Binding an antibody Fv to the strands of a chagasin family inhibitor

The chemical problem at this site was that exposed valine and leucine side chains lay among glutamates, aspartate and arginines. A binder had to cover a greasy surface without stripping water from nearby charges and leaving them unpaired. The target was a chagasin family peptidase inhibitor I42 from Nocardioides, possibly a single domain of it. All structures and outcomes here were computed predictions, not measurements.

Target sequence: MSSTRPRVHVVEDPAAGQVVELSAGSQLELRFRRRFSGGTWQVSGRPGHLVPLVEDSHEITFLVFSGPGEGHEAPLRLVRRRDTQGDPYEVRELRVVCAG

Starting Fv: VH: DVQLQESGPSLVKPSQTLSLTCSVTGDSITSNMNSWIRKFPGNRLEYMGFVVQSGFTHYNPSLKSRISITRDTSKNQYYLDLNSVTTEDTATYYCANGNWRYWGQGTLVTVSA VL: DIVLTQSPATLSVTPGNSVSLSCRASQSDDGTPHWYQQKSHESPRLLIKYDDERMSGIPSRFSGSGSGTDFTLSINSVETEDFGMYFCQQYDDFIYTFGGGTKLEIK

Predicted starting complex, target first:
């Protein structure tokens, strides 16, 4: 049947407070499919074992390393802005749990 | 829109270092994962490596002893150095980013004596 | 490491007919391949990500499907602009792998 463990963790429209369980060597892809009002999501803070790979208007993607290191309990903090220089008008923090 | 453009020599001698530049234009909040991918004669694609805006790098293990990918954020450019080339490094070299949504036009590099 | 085997290596088709291009992974995984098109003298273009998610602007005649180790790119009613190379690609455990490609050519 299928693989024994995920290689890519896809999270559609991540919710504030959502818990995301990740494994080392995988990728995390956050998708923002509801862009009716404009604005873009950006990373403002993250655990040290998540390395940003992509950050654009369609997705934010990370490579997942073994945790923990410094800042391993830091939330994954996402902010939504209308301008790249503007103040955020929405913030979501996700809790990242490294399994295994 | 993000646009990528490769530049550098089209001919390199064996044992030399192949050095290429990728110039990125468009959105200033452009994607990380600034990658190099090459296409050999015979249409085989090979991932070479990437650098992200923070400076973190990842390389294809098959190239790890010969490859270096660096960037200059002030110029919005990133670079490939491939050391000790042989004729088997003859390929079209592409830069790509945005989870490979955006690609340059490619540049053919021939390694020949 | 995952090896992606694409078949056939070359596929000749008369425009208007439908085709299926195969990508087989050497190991089962939860990830699904991306599909790229490369026309003559052009850069690769991402058509489909994660097996079946068509990118914006890609015609609906392109579709992806599959499970386990066997994945398919289907092109219904091939148009002359569709001729070129098709590659599948996958990520697994810090390794990015392309298939060997299928050349779609006019019959």
């Amino acid at each position: 049947m299928s693989s024994t463990r995920p290689r890519v963790h896809v999270v559609e429209d991540p919710a504030a407070g959502q818990v995301v369980e990740l494994s080392a060597g995988s990728q995390l892809e956050l998708r923002f499919r509801r862009r009716f009002s404009g604005g873009t999501w950006q990373v403002s803070g993250r655990p040290g074992h998540l390395v940003p790979l992509v950050e654009d208007s369609h997705e934010i993607t990370f490579l997942v390393f073994s945790g923990p290191g410094e800042g391993h309990e830091a939330p994954l903090r996402l902010v939504r802005r209308r301008d790249t220089q503007g103040d955020p008008y929405e913030v979501r923090e996700l809790r990242v749990v490294c399994a295994g | 829109d993000v646009q990528l453009q490769e530049s550098g020599p089209s001919l390199v001698k064996p044992s030399q270092t192949l050095s290429l530049t990728c110039s990125v234009t468009g959105d200033s909040i452009t994607s990380n994962m600034n990658s190099w991918i090459r296409k050999f004669p015979g249409n085989r694609l090979e991932y070479m490596g990437f650098v992200v805006q923070s400076g973190f790098t990842h390389y294809n293990p098959s190239l790890k002893s010969r490859i270096s990918i660096t960037r200059d954020t002030s110029k919005n450019q990133y670079y490939l150095d491939l050391n000790s080339v042989t004729t088997e490094d003859t390929a079209t070299y592409y830069c790509a980013n945005g989870n490979w949504r955006y690609w340059g036009q490619g540049t053919l590099v021939t390694v020949s004596a | 490491d995952i090896v992606l085997t694409q078949s056939p290596a070359t596929l000749s088709v008369t425009p208007g007919n439908s085709v299926s291009l195969s990508c087989r992974a050497s190991q089962s995984d939860d990830g699904t391949p991306h599909w790229y098109q490369q026309k003559s003298h052009e850069s690769p273009r991402l058509l489909i990500k994660y097996d079946d998610e068509r990118m914006s602007g890609i015609p609906s005649r392109f579709s992806g499907s599959g499970s386990g180790t066997d994945f398919t790119l289907s092109i219904n009613s091939v148009e002359t602009e569709d001729f070129g190379m098709y590659f599948c690609q996958q990520y697994d455990d810090f390794i990015y792998t392309f298939g060997g490609g299928t050349k779609l050519e006019i019959k």

HC and LC mark the binder's heavy and light chains, each numbered sequentially rather than by an antibody scheme. Each mutant was compared with the parent, meaning the best design up to that point.

The binding outlook for HC p.Met33Ala + LC p.Asp30Glu was likely positive, and this mutant became the parent. In CDR-H1, alanine kept methionine's packing and backbone hydrogen bond with target Leu53, while HC Phe50 gained contact with target Val51 and Leu63, perhaps because it had more room. In CDR-L1, the longer acid touched target Ser3 instead of Pro6. Elsewhere, LC Tyr96 lost its hydrogen bond to target Gln27. Neither mutation was tested alone, so neither could claim the gain.

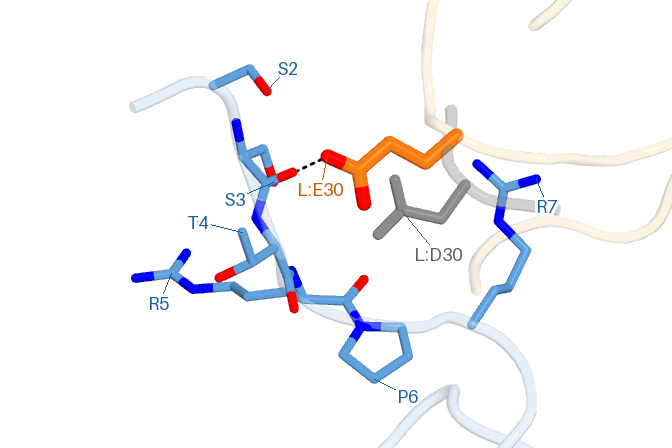
LC p.Asp30Glu near target Ser3 to Arg7, with the old binder laid onto the new pose, the old side chain gray, the new one orange and target residues blue. Each close-up shows one of several predicted models, with close polar atoms joined by dashes; the text follows the consensus of the predictions, so the two can differ.

Against that parent, HC p.Gly98Val + LC p.Phe94Ser was predicted to be far worse. HC Gly98 in CDR-H3 had only grazed target Val54, whereas LC Phe94 in CDR-L3 had covered target Ala24, Gly25, Leu63, Val64 and Phe65. No reliable complex emerged. Serine seemed a poor cover for that nonpolar patch, though the added valine may also have hurt.

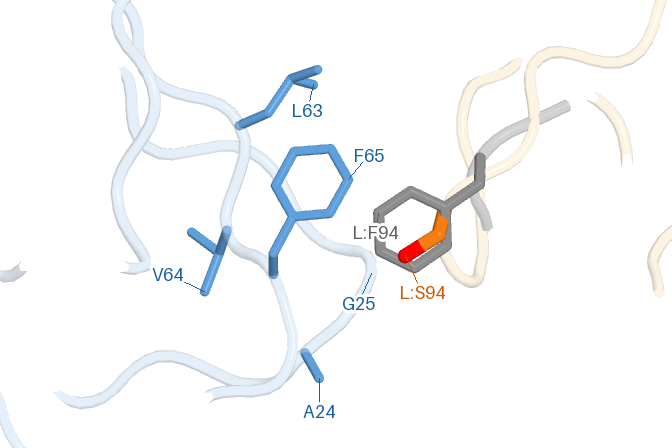
LC p.Phe94Ser with target Ala24, Gly25 and Leu63 to Phe65.

LC p.Phe94Asn was evaluated alone, and the computed call was strongly unfavorable. Again the Fv could not be placed with confidence. This isolated the position and suggested that a small polar amide could not replace a ring burying hydrophobic surface.

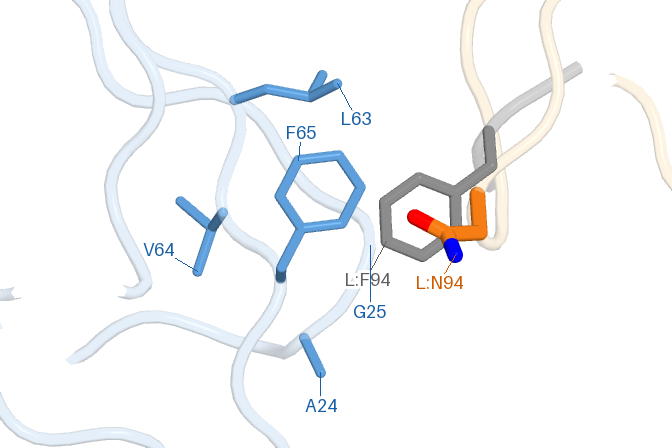
LC p.Phe94Asn with target Ala24, Gly25 and Leu63 to Phe65.

Modelling suggested that LC p.Tyr50Gly + LC p.Phe94Trp severely hindered recognition. Glycine removed a CDR-L2 side chain that had rested on target Val8 and hydrogen bonded to target Glu29. Tryptophan kept LC position 94 aromatic but may have been too bulky. With no dependable pose, the two effects could not be separated.

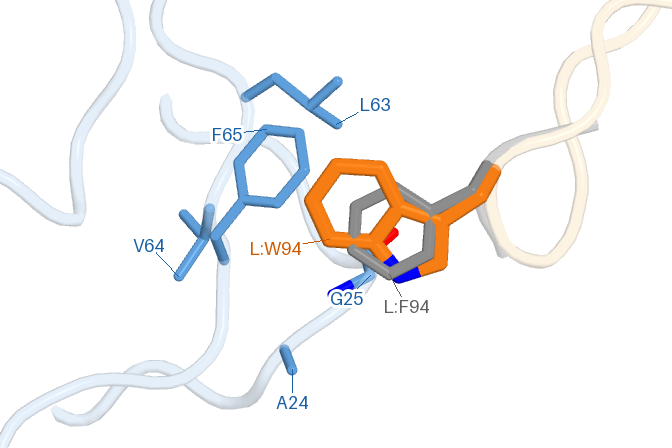
LC p.Phe94Trp laid onto the parent's pose, beside target Ala24, Leu63 and Phe65.

With HC p.Phe50Tyr, the predicted verdict was a large impairment. This CDR-H2 phenylalanine had sat against target Val51, Leu53 and Leu63, but the mutant docked differently, with tyrosine on target Val19. A buried hydroxyl needs a hydrogen bond partner, and those aliphatic side chains offered none, which plausibly explained so much disruption from one oxygen.

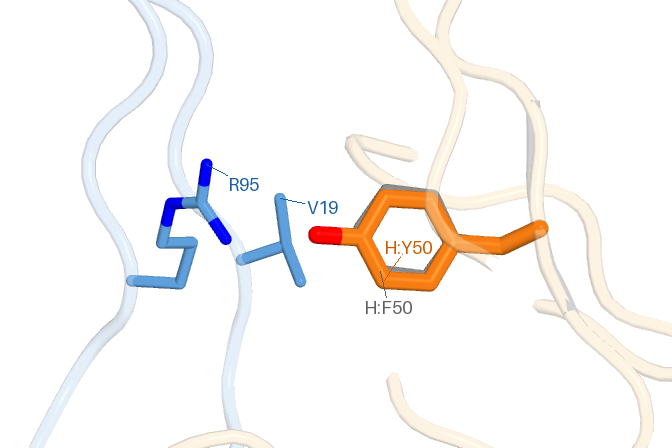
HC p.Phe50Tyr with target Val19 and Arg95, the old binder laid onto the new pose.

Modelled with the target, LC p.Tyr91Val seemed a weaker binder. The CDR-L3 tyrosine had hydrogen bonded to the backbone of target Gly25 and lain against target Gln27 and Leu63. Valine scarcely reached target Gln27, and neighboring LC Asp92 stopped packing against target Arg7. Both the reach and the hydrogen bond probably mattered.

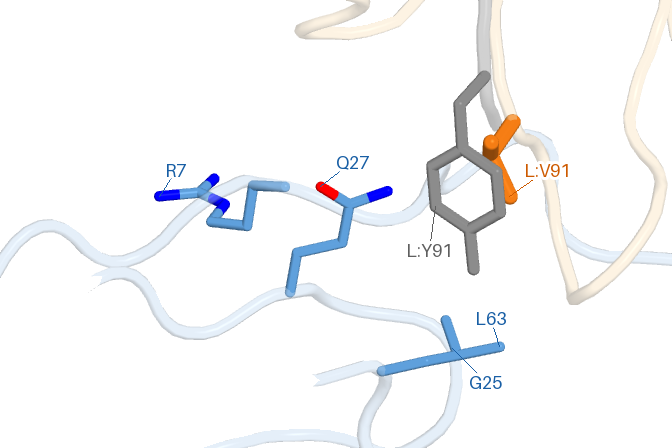
LC p.Tyr91Val with target Arg7, Gly25, Gln27 and Leu63.

For HC p.Ala33Leu, the predicted outlook was strongly negative. Leucine still touched target Leu53, but the backbone hydrogen bond disappeared. HC Phe50 lost target Val51 and Leu53, and HC Phe56 also lost target Val51. Since the flexible starting methionine had allowed that bond, the likely problem was branched bulk wedging the surfaces apart.

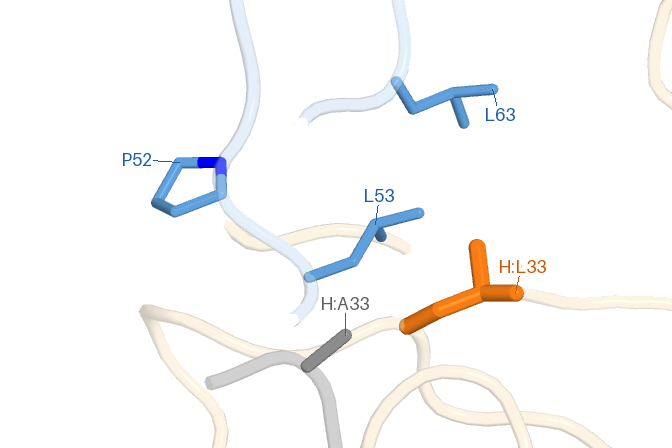
HC p.Ala33Leu with target Pro52, Leu53 and Leu63.

Relative to the parent, LC p.Asp93Tyr + LC p.Tyr96Asp was computed to be much worse, with no trustworthy pose. Both CDR-L3 residues had made only glancing contacts, LC Asp93 with target Ala24 and Gly25, and LC Tyr96 with target Gln27, Leu53 and Leu63. Those contacts did not explain the loss, although a charge near the leucines or an altered loop shape might have.

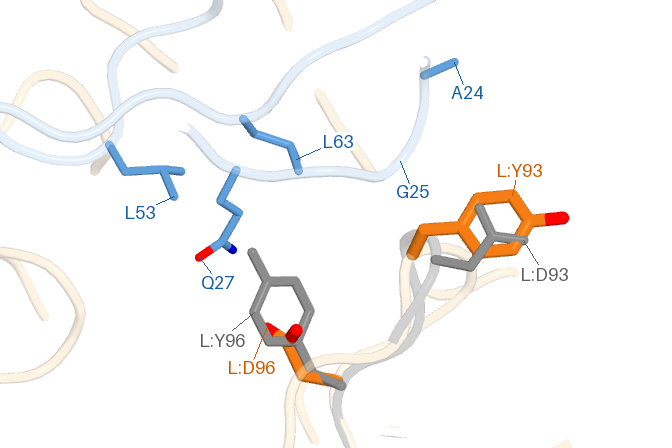
LC p.Asp93Tyr + LC p.Tyr96Asp laid onto the parent's pose, near target Ala24, Gln27 and Leu53.

The computed call on HC p.Phe50Arg + HC p.Arg101His was strongly unfavorable. The pose changed, and the new arginine paired with target Glu59 instead of covering the hydrophobic patch. In CDR-H3, HC Arg101 had formed a salt bridge with target Asp56 and a hydrogen bond with target His58, while histidine held no lasting contact. Either loss could have been responsible.

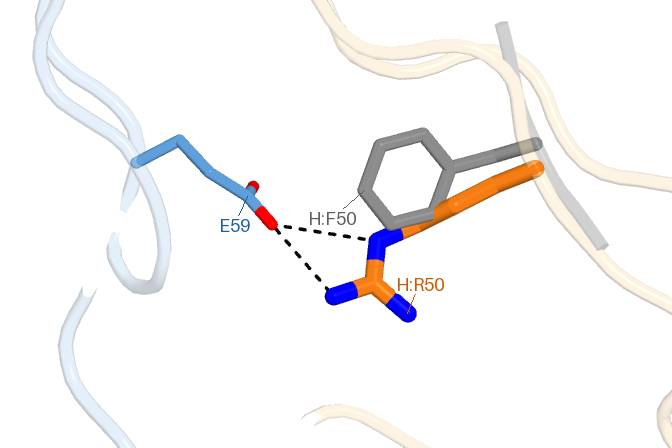
HC p.Phe50Arg with target Glu59, the old binder laid onto the new pose.

The model suggested that HC p.Ser54Asp left recognition about the same, so it was not kept. The CDR-H2 serine had no stable partner, and aspartate gained a salt bridge to target Arg46. Salt bridges at an interface's edge often barely repay the cost of shedding water, which may have applied here.

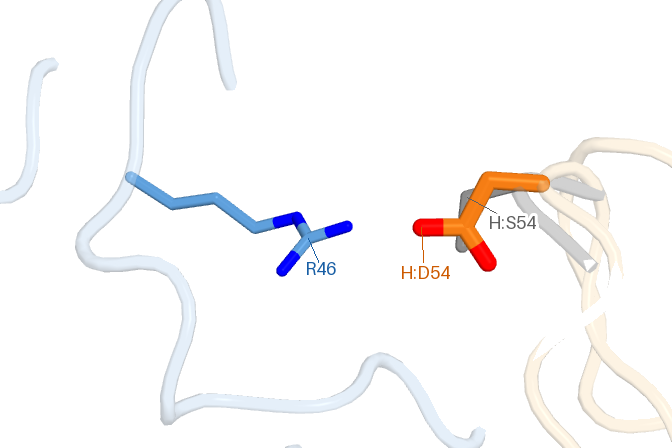
HC p.Ser54Asp with target Arg46.

With LC p.Gly31Asn + LC p.Tyr50Arg, the expected verdict was essentially no change, and the parent stayed. Where the CDR-L1 glycine had brushed target Arg7, asparagine hydrogen bonded to the backbone of target Arg7 and Val8. The new arginine kept contact with target Val8 and formed a salt bridge with target Glu29, but sat near the like charge of target Arg31. Gains and costs may have cancelled.

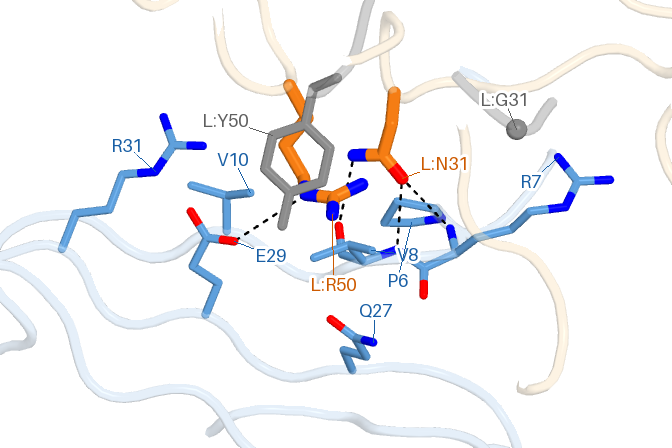
LC p.Gly31Asn + LC p.Tyr50Arg with target Arg7, Val8, Glu29 and Arg31.

The modelled LC p.Asp92Glu + LC p.Phe94Pro mutant appeared to bind far more weakly. Neither new residue held a contact, so the salt bridge to target Arg7 and the aromatic cover both vanished. LC Tyr91 also lost its hydrogen bond to target Gly25. Proline may have distorted CDR-L3, but the longer acid could have contributed.

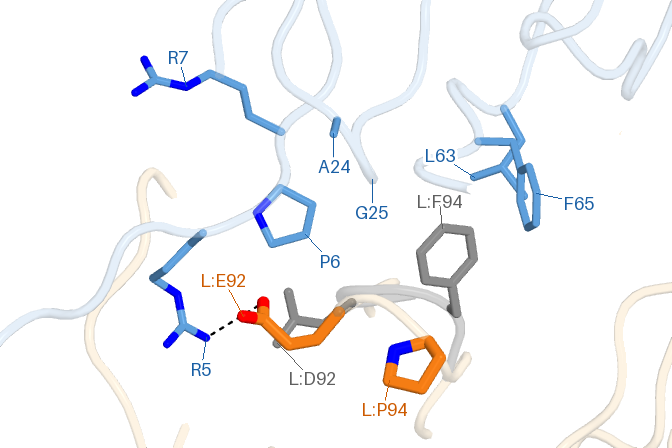
LC p.Asp92Glu + LC p.Phe94Pro with target Arg7, Gly25, Leu63 and Phe65.

HC p.Ser31Arg had a positive predicted outlook and became the new parent. The CDR-H1 serine had touched and hydrogen bonded to target Glu55. Arginine kept the packing, with a hydrogen bond now running backbone to backbone, and LC Asp29 gained contact with target Arg7. No salt bridge to target Glu55 appeared, so better backbone pairing or general attraction to this acidic stretch seemed likelier reasons.

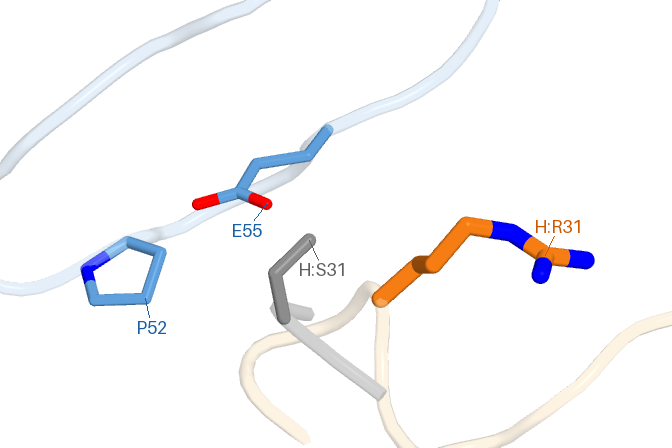
HC p.Ser31Arg with target Pro52 and Glu55.

Compared with this parent, HC p.Gly98Ala + LC p.Tyr50Thr was predicted to be worse. Alanine, like glycine, hardly met target Val54. Threonine kept target Val8 and made a backbone hydrogen bond to target Arg31, but lost target Glu29. LC Glu53 also approached the like charge of target Glu12, and HC Phe50 slipped off target Val51. Neither mutation could be blamed alone.

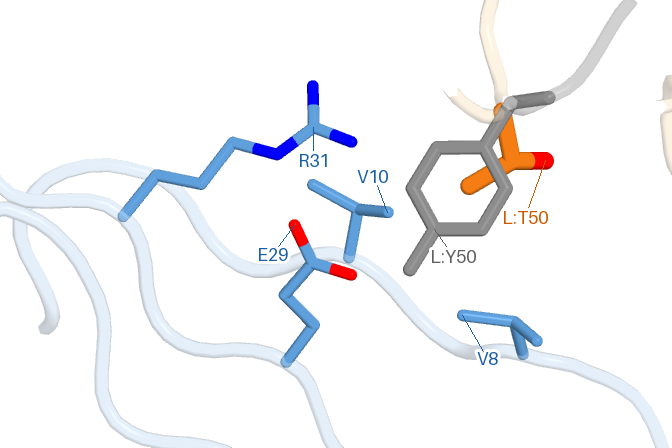
LC p.Tyr50Thr with target Val8, Val10, Glu29 and Arg31.

For HC p.Ala33Phe + HC p.Val52Ala, the computed call was very unfavorable. Phenylalanine touched target Leu53 but lost the backbone hydrogen bond, as leucine had. In CDR-H2, alanine gave up most of valine's contact with target Val51, which HC Phe50 also lost. Crowding at one position and a gap at the other were both plausible.

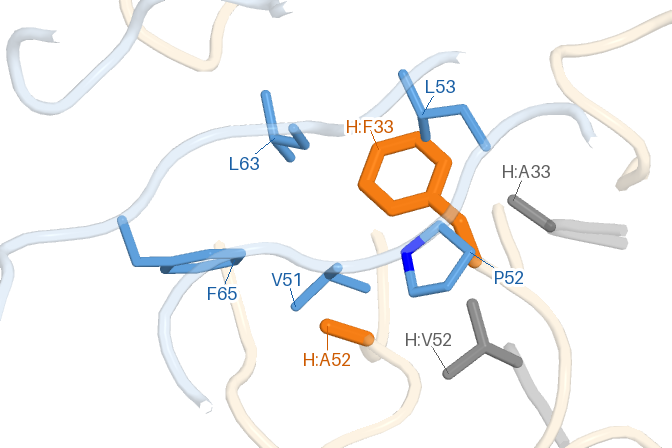
HC p.Ala33Phe + HC p.Val52Ala with target Val51, Pro52 and Leu53.

The model indicated that LC p.Asp93Gly greatly hindered recognition. The aspartate had only skimmed the target, as did glycine, yet LC Asp92 lost its salt bridge to target Arg7 and LC Phe94 lost target Ala24. Glycine's backbone freedom may have loosened the loop presenting those neighbors.

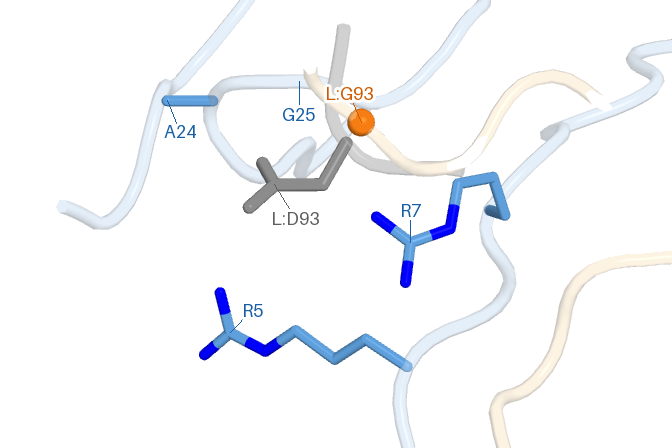
LC p.Asp93Gly with target Arg5, Arg7, Ala24 and Gly25.

The best design overall carried HC p.Ser31Arg + HC p.Met33Ala + LC p.Asp30Glu. It was predicted to be far better than the start, with a confidently modelled interface.

Final Fv: VH: DVQLQESGPSLVKPSQTLSLTCSVTGDSITRNANSWIRKFPGNRLEYMGFVVQSGFTHYNPSLKSRISITRDTSKNQYYLDLNSVTTEDTATYYCANGNWRYWGQGTLVTVSA VL: DIVLTQSPATLSVTPGNSVSLSCRASQSDEGTPHWYQQKSHESPRLLIKYDDERMSGIPSRFSGSGSGTDFTLSINSVETEDFGMYFCQQYDDFIYTFGGGTKLEIK

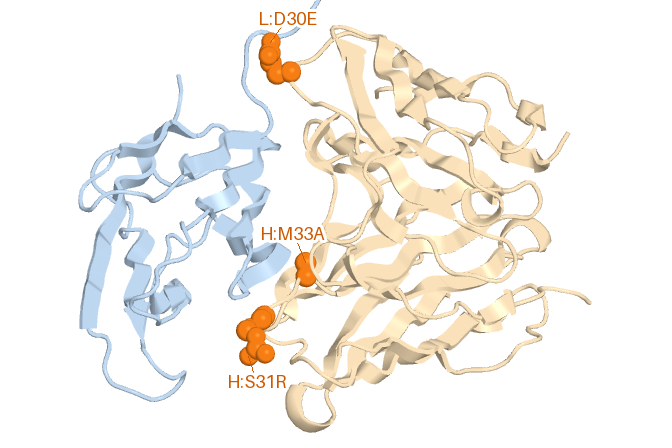
The final complex, with the target pale blue, the binder pale orange and side chains that differ from the start as orange spheres.

The predictions favored phenylalanine at HC 50 and LC 94, covering the hydrophobic surface around target Val51, Leu53, Leu63 and Phe65 alongside HC Val52 and HC Phe56. They also favored tyrosine at LC 91, arginine at HC 31 and a small residue at HC 33, the latter two pairing with the target's backbone. Around this core, the best design matched LC Asp92 to target Arg7, LC Tyr50 to target Glu29 and HC Arg101 to target Asp56, though none of these was mutated alone. The things to avoid were polar replacements for the central phenylalanines, branched or aromatic bulk at HC 33, and glycine at LC 93. Extra salt bridges at the rim did not reliably improve predicted binding.